# Side-chain swaps in a nanobody against a Ktedonobacterales DUF1330 protein

A glutamate followed by three consecutive glycines marks the site considered here on the DUF1330 domain-containing protein from Ktedonobacterales. It places a negative charge beside a loop of bare backbone, while helices and other loops complete the surface. All structures and binding outcomes described here are computed predictions rather than measurements.

Target sequence: MAAYLVFDVEKITDVEMMMEYRRLAAPTLKEYGVKFLVEGGGPYEVIEGERPTQGLVILQFEDTDHFRRWFNSSEYQEARKLRLRSSTAQVILIEGQ

Starting nanobody: QVQLVESGGGMVQPGGSLRLSCAASGFTSGIYYMSWVRRAPGKGPEWVSTINWNTGSTSYADSVKGRFTISRDNAKNTLYLQMNSLKPEDTALYYCTAFARKGGGSLFGAELYWGQGTQVTVSS

The two are predicted to dock like this:
Amino acid sequence: MAAYLVFDVEKITDVEMMMEYRRLAAPTLKEYGVKFLVEGGGPYEVIEGERPTQGLVILQFEDTDHFRRWFNSSEYQEARKLRLRSSTAQVILIEGQ
Amino acid sequence: QVQLVESGGGMVQPGGSLRLSCAASGFTSGIYYMSWVRRAPGKGPEWVSTINWNTGSTSYADSVKGRFTISRDNAKNTLYLQMNSLKPEDTALYYCTAFARKGGGSLFGAELYWGQGTQVTVSS
């Protein structure tokens, strides 16, 4: 079953470091065959309820094991350090059908 | 040919107010976020405030919350920073930045663009 990782970006506190995170993270997505479904910051419309503060990012994996292999890779974990220092987000893994 | 041009800086006494502007042009594929970042003498860049260009959602550094207001005018493609209750520690070169989609977009197609900065000096 496909798995989806959702980043609900709350705050971006260091724009240069966030760009460095993106530079380091992008090749890990390609290397592990991760689909980048929704790029954060793009336009969105709130139909009902409260809106995300800064935007959403959605990644698609073949399954939860595929997510674990990418997430736990040393390359992504190194990039992740920059993300954690430059922004805050709620990060949720969702198993699909 | 993307361009960000700041204006509105100047000298002001403590407690005073200034309004910074940043005119954006050439962003044909869309802007995601715009931010104000400042650099005080002898210090590295410090994030001040961000606005989501599409939704208007805002965030602020703790040091300016309640005193500064970020806003935008989509018709004029212009970012603003209203700065009230200015303090000597607000003295800095203030940069406008844009996180914007580069044309032909694919994975991680957005880039960060910087203006040249406008000086704000708060002193007695």

The binder's CDR1 and CDR2 loops cover target E39 to Y44 and the region around Q54. CDR3 reaches the target's helices and E39, and framework W47 lies against target K11 to T13. Each mutant is compared with the reference, the best design so far, initially this nanobody.

1. T50D and S57H, both in CDR2, together decrease predicted affinity. In the reference, T50 rests on target Q54 and S57 hydrogen-bonds to the backbone of target T53. The mutant cannot be placed reliably, and neither swap can be blamed alone.

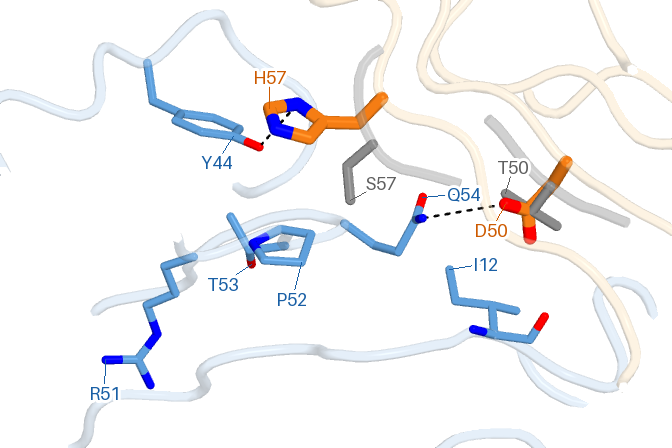
Binder swaps T50D and S57H near target T53 and Q54, with old side chains gray, new ones orange and target residues blue. These views use one predicted model apiece and draw its polar contacts as dashes; the discussion ignores those that don't recur across predictions.

2. With A110N and L112M in CDR3, the modelled interaction gets weaker. A110 bonds through its backbone to target E39, while L112 meets the helical target residues V15 and M19. Either fit may be disturbed, but the new arrangement is uncertain.

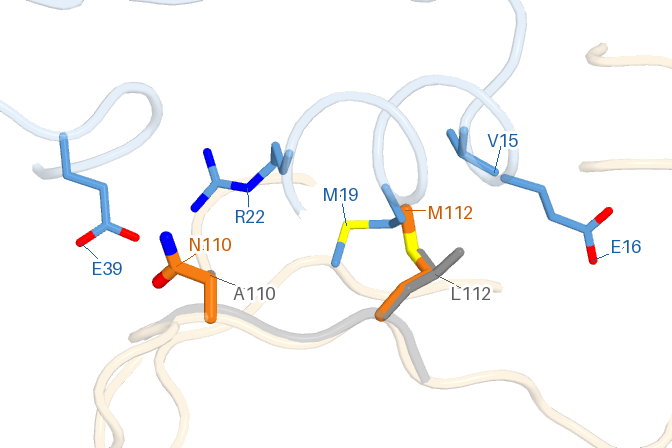
A110N and L112M, overlaid on the reference pose, with target V15, M19 and E39.

3. Pairing T58N in CDR2 with F108K in CDR3 is predicted to diminish binding. T58 only grazes target Q54, whereas F108 lies against target R22, A26, L29 and F36. No dependable pose emerges, though lysine plausibly suits this largely nonpolar, arginine-edged patch poorly.

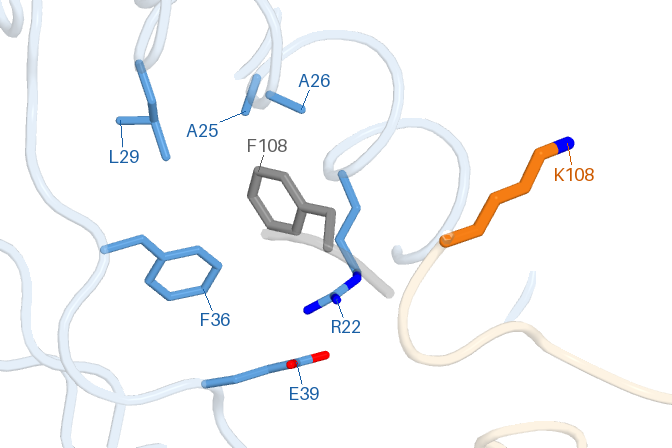
F108K, overlaid on the reference pose, with target R22, A26, L29 and F36.

4. Predicted affinity falls with Y32I in CDR1. The tyrosine hydrogen-bonds to target E39 and lies along G41 and G42. Isoleucine's position is unresolved, but a branched side chain probably covers glycine backbone less well than a flat ring.

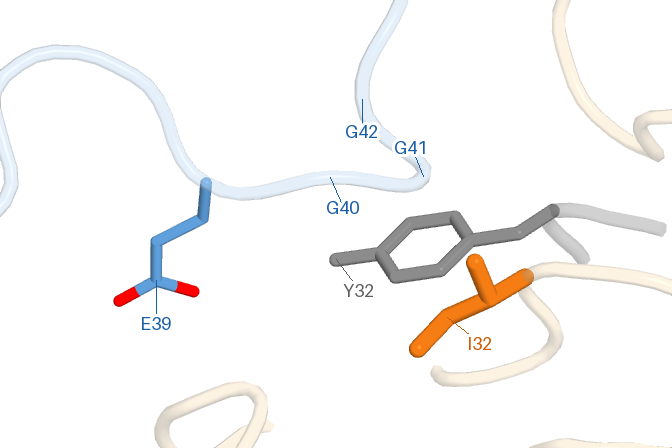
Y32I beside target E39 to G42.

5. L112I in CDR3 reduces predicted binding. Leucine touches target V15 and M19, and the mutant has no trustworthy placement. Since isoleucine keeps the size and hydrophobicity but branches nearer the backbone, shape appears to matter here.

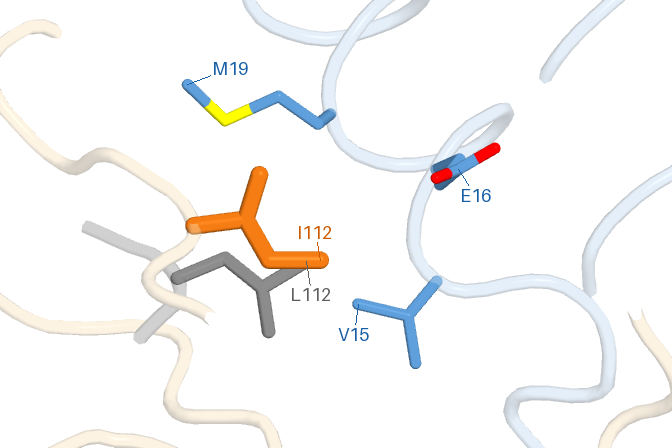
L112I beside target V15, E16 and M19.

6. After N54H in CDR2, predicted binding is essentially unchanged. Histidine rests on target P43 as asparagine does, which may explain the tolerance, although binder A110 loses its backbone bond to target E39. The swap is not kept.

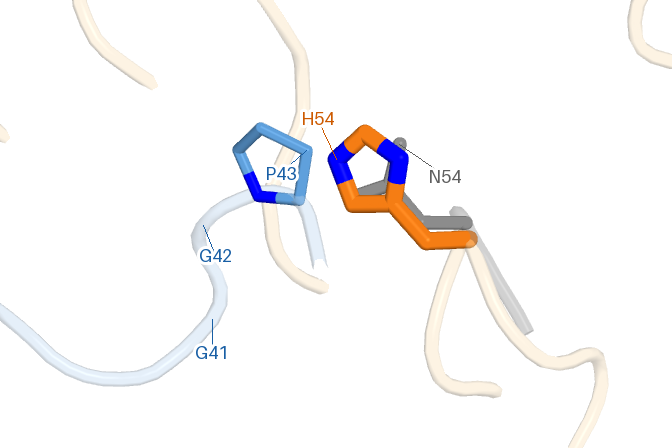
N54H beside target G41, G42 and P43.

7. Y33H in CDR1 makes the modelled interaction weaker. Y33 contacts target I12, G41 and Q54 and hydrogen-bonds to the Q54 backbone. The smaller histidine may fail to span these separate segments, though its contacts cannot be assigned.

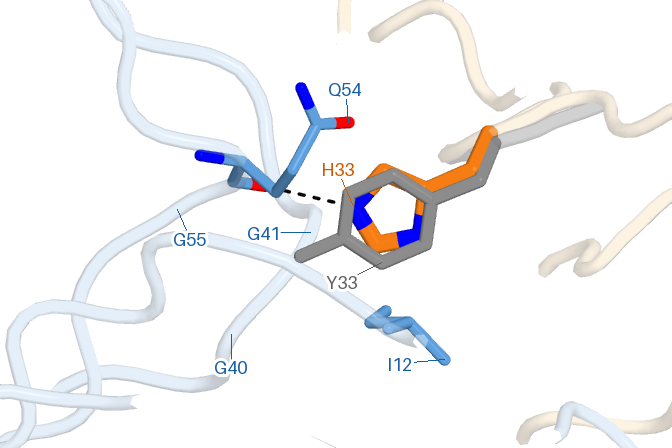
Y33H among target I12, G41 and Q54.

8. When Y32S accompanies N54D, predicted affinity decreases. Serine removes the ring lying on target E39, G41 and G42, and aspartate adds charge where asparagine meets target P43. Either could be costly, and no reliable complex is available to inspect.

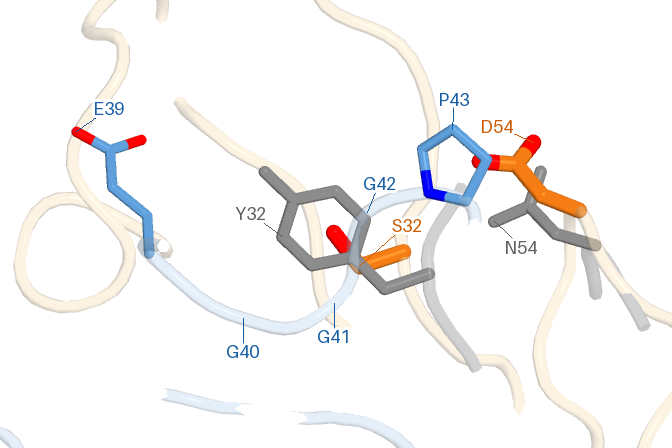
Y32S and N54D along target E39 to P43.

9. T50I with A110R is predicted to diminish binding. The original residues touch target Q54 and E39, respectively. Arginine could in principle pair with that glutamate, but the mutant's pose is too uncertain to tell, and the starting design remains the reference.

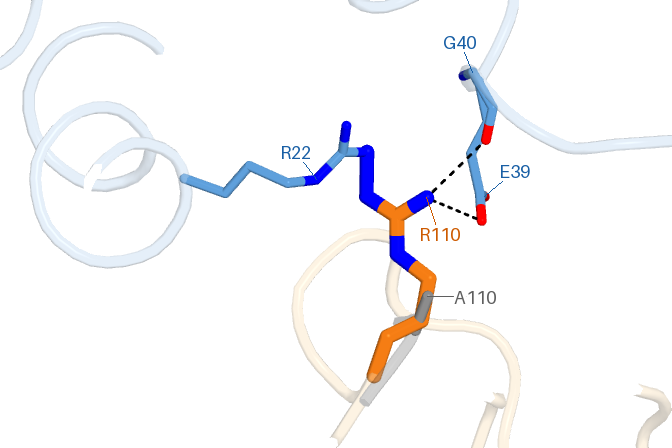
A110R near target R22, E39 and G40.

10. With S57Y in CDR2, predicted affinity rises sharply. Serine's bond to the target T53 backbone gives way to one with the E10 backbone, and tyrosine settles against target P52, T53 and Q54. This broader coverage likely outweighs the lost contact between binder W47 and target K11. The mutant becomes the reference.

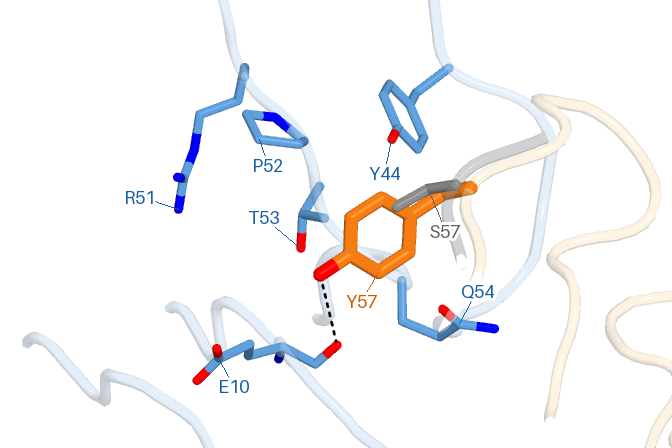
S57Y with target E10, P52, T53 and Q54.

11. Y32I, now made alongside Y57, again reduces predicted binding. Isoleucine retains target G41 but loses G42 and both the packing and the hydrogen bond with E39. This supports the idea that the loop favors tyrosine's reach and flat face.

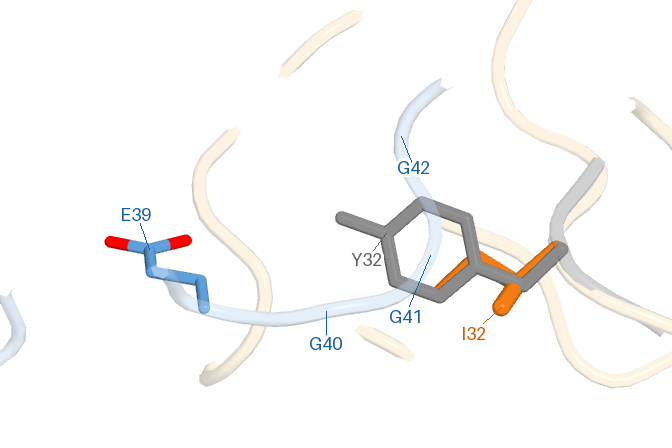
Y32I against target E39, G40, G41 and G42.

12. G30R in CDR1 and R101G in CDR3 are together predicted to boost binding greatly. R30 reaches target P43, where glycine has no stable contact, while G101 gives up a salt bridge to target E39. Binder Y32 and Y33 gain contact with target G40, and W47 regains K11 as binder S59 loses it. The hydrogen bonds from Y32 to target E39 and from Y57 to target E10 disappear. Closer seating on the glycine loop may explain the gain, but neither swap can be credited alone. Both are carried forward.

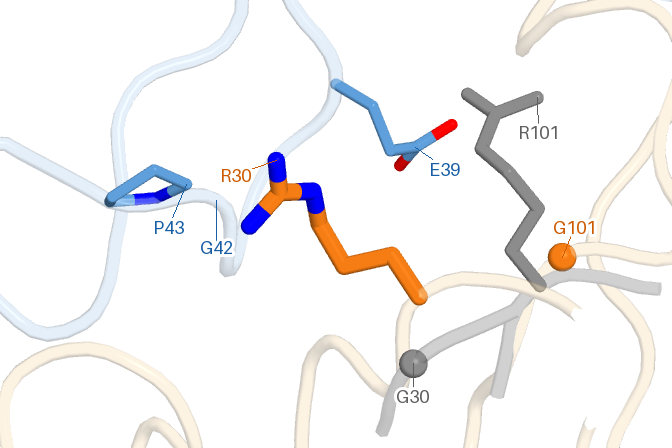
G30R and R101G with target E39, G42 and P43.

13. T97Q in CDR3 leaves the modelled interaction much weaker. Glutamine presses on target V15, which threonine only brushes. Binder Y32 regains its bond to target E39 but leaves G40, F99 leaves E39, and a backbone bond to target Q54 passes from binder Y57 to T50. The longer side chain may be shifting the whole interface.

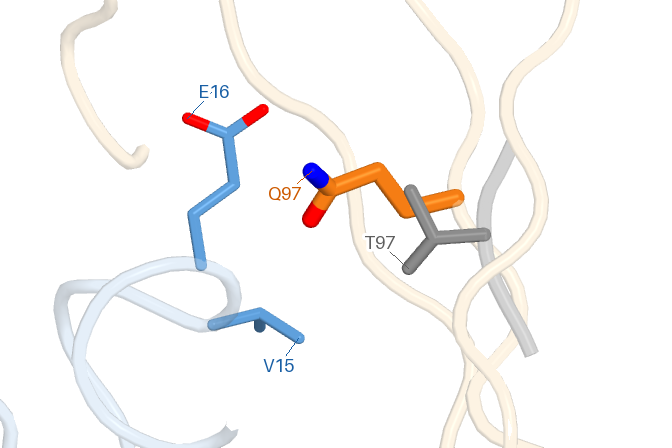
T97Q beside target V15 and E16.

14. Combining S106F and L112I in CDR3 makes predicted affinity fall steeply. F106 finds target F36 and E39, where serine has no lasting contact. I112 keeps target V15 and M19 but loses E16, and binder K65 nears the similarly charged target K11. The earlier result for L112I makes it a suspect, without clearing S106F.

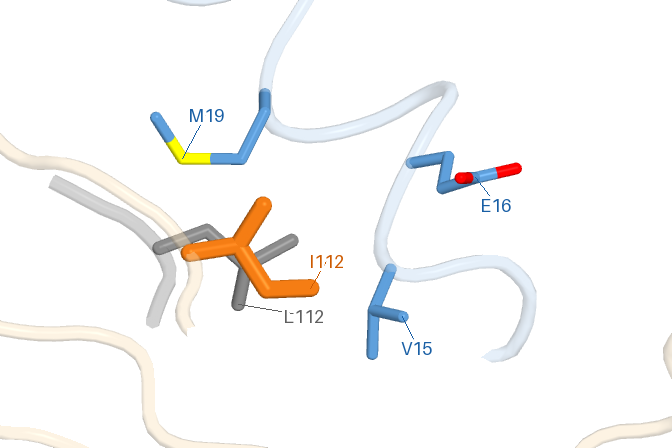
L112I facing target V15, E16 and M19.

15. Predicted binding is reduced by F99Y in CDR3. The ring stays on target M19, R22 and E39, adding hydrogen bonds to the latter two. Binder V37 also meets target V15, while K65 approaches target K11. That repulsion, or the cost of burying a hydroxyl, may outweigh the new contacts.

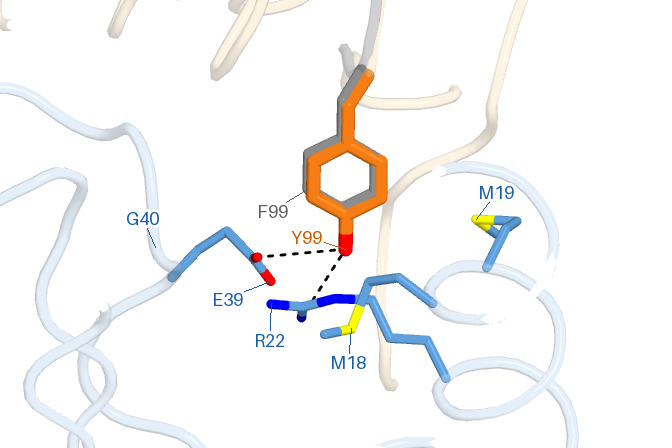
F99Y among target M19, R22 and E39.

16. With N54G and Y57S in CDR2, predicted affinity decreases greatly. Glycine forfeits asparagine's bond to the target G41 backbone and its contacts with G42 and P43. Serine hydrogen-bonds to target T53 and Q54 but lacks the ring's packing. Elsewhere, hydrogen bonds are likewise gained as packing is lost, and binder K65 nears target K11. Given the effect of S57Y alone, its reversal probably contributes.

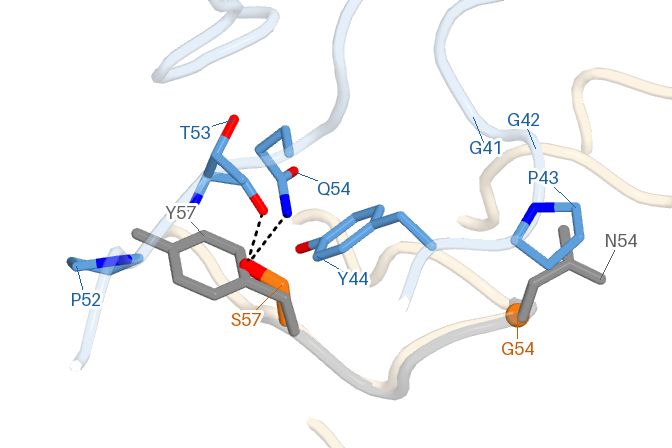
N54G and Y57S with target G41 to P43 and P52 to Q54.

The best design overall is mutant 12, which carries G30R, S57Y and R101G. Its predicted binding is greatly improved over the start, and its interface is modelled with confidence.

Final nanobody: QVQLVESGGGMVQPGGSLRLSCAASGFTSRIYYMSWVRRAPGKGPEWVSTINWNTGYTSYADSVKGRFTISRDNAKNTLYLQMNSLKPEDTALYYCTAFAGKGGGSLFGAELYWGQGTQVTVSS

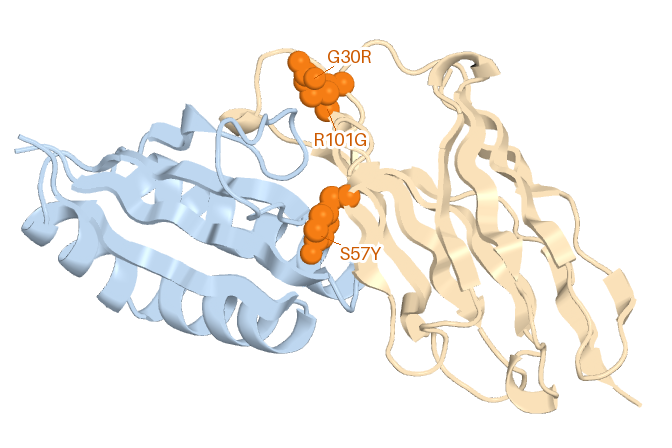
The final complex, with the target pale blue, the binder pale orange and the side chains that differ from the start as orange spheres.

The predictions favor a binder that lays aromatic rings over this target's loops: Y32 and Y33 on the glycine run, and Y57 on P52 to Q54. Against the helices they favor leucine at binder position 112 and phenylalanine at 99, with a small threonine at 97. R30 and G101 are favored as a pair, while support for F108 comes only from a double swap. Position 54 accepts asparagine or histidine beside target P43, at least in the starting background.

The swaps to avoid are those that remove or shrink the tyrosine rings, put isoleucine at 112, or bring glutamine to 97 or a hydroxyl to 99. Extra polar bonds to target E39 do not reliably raise predicted affinity, and close packing along the neighboring backbone appears to matter more.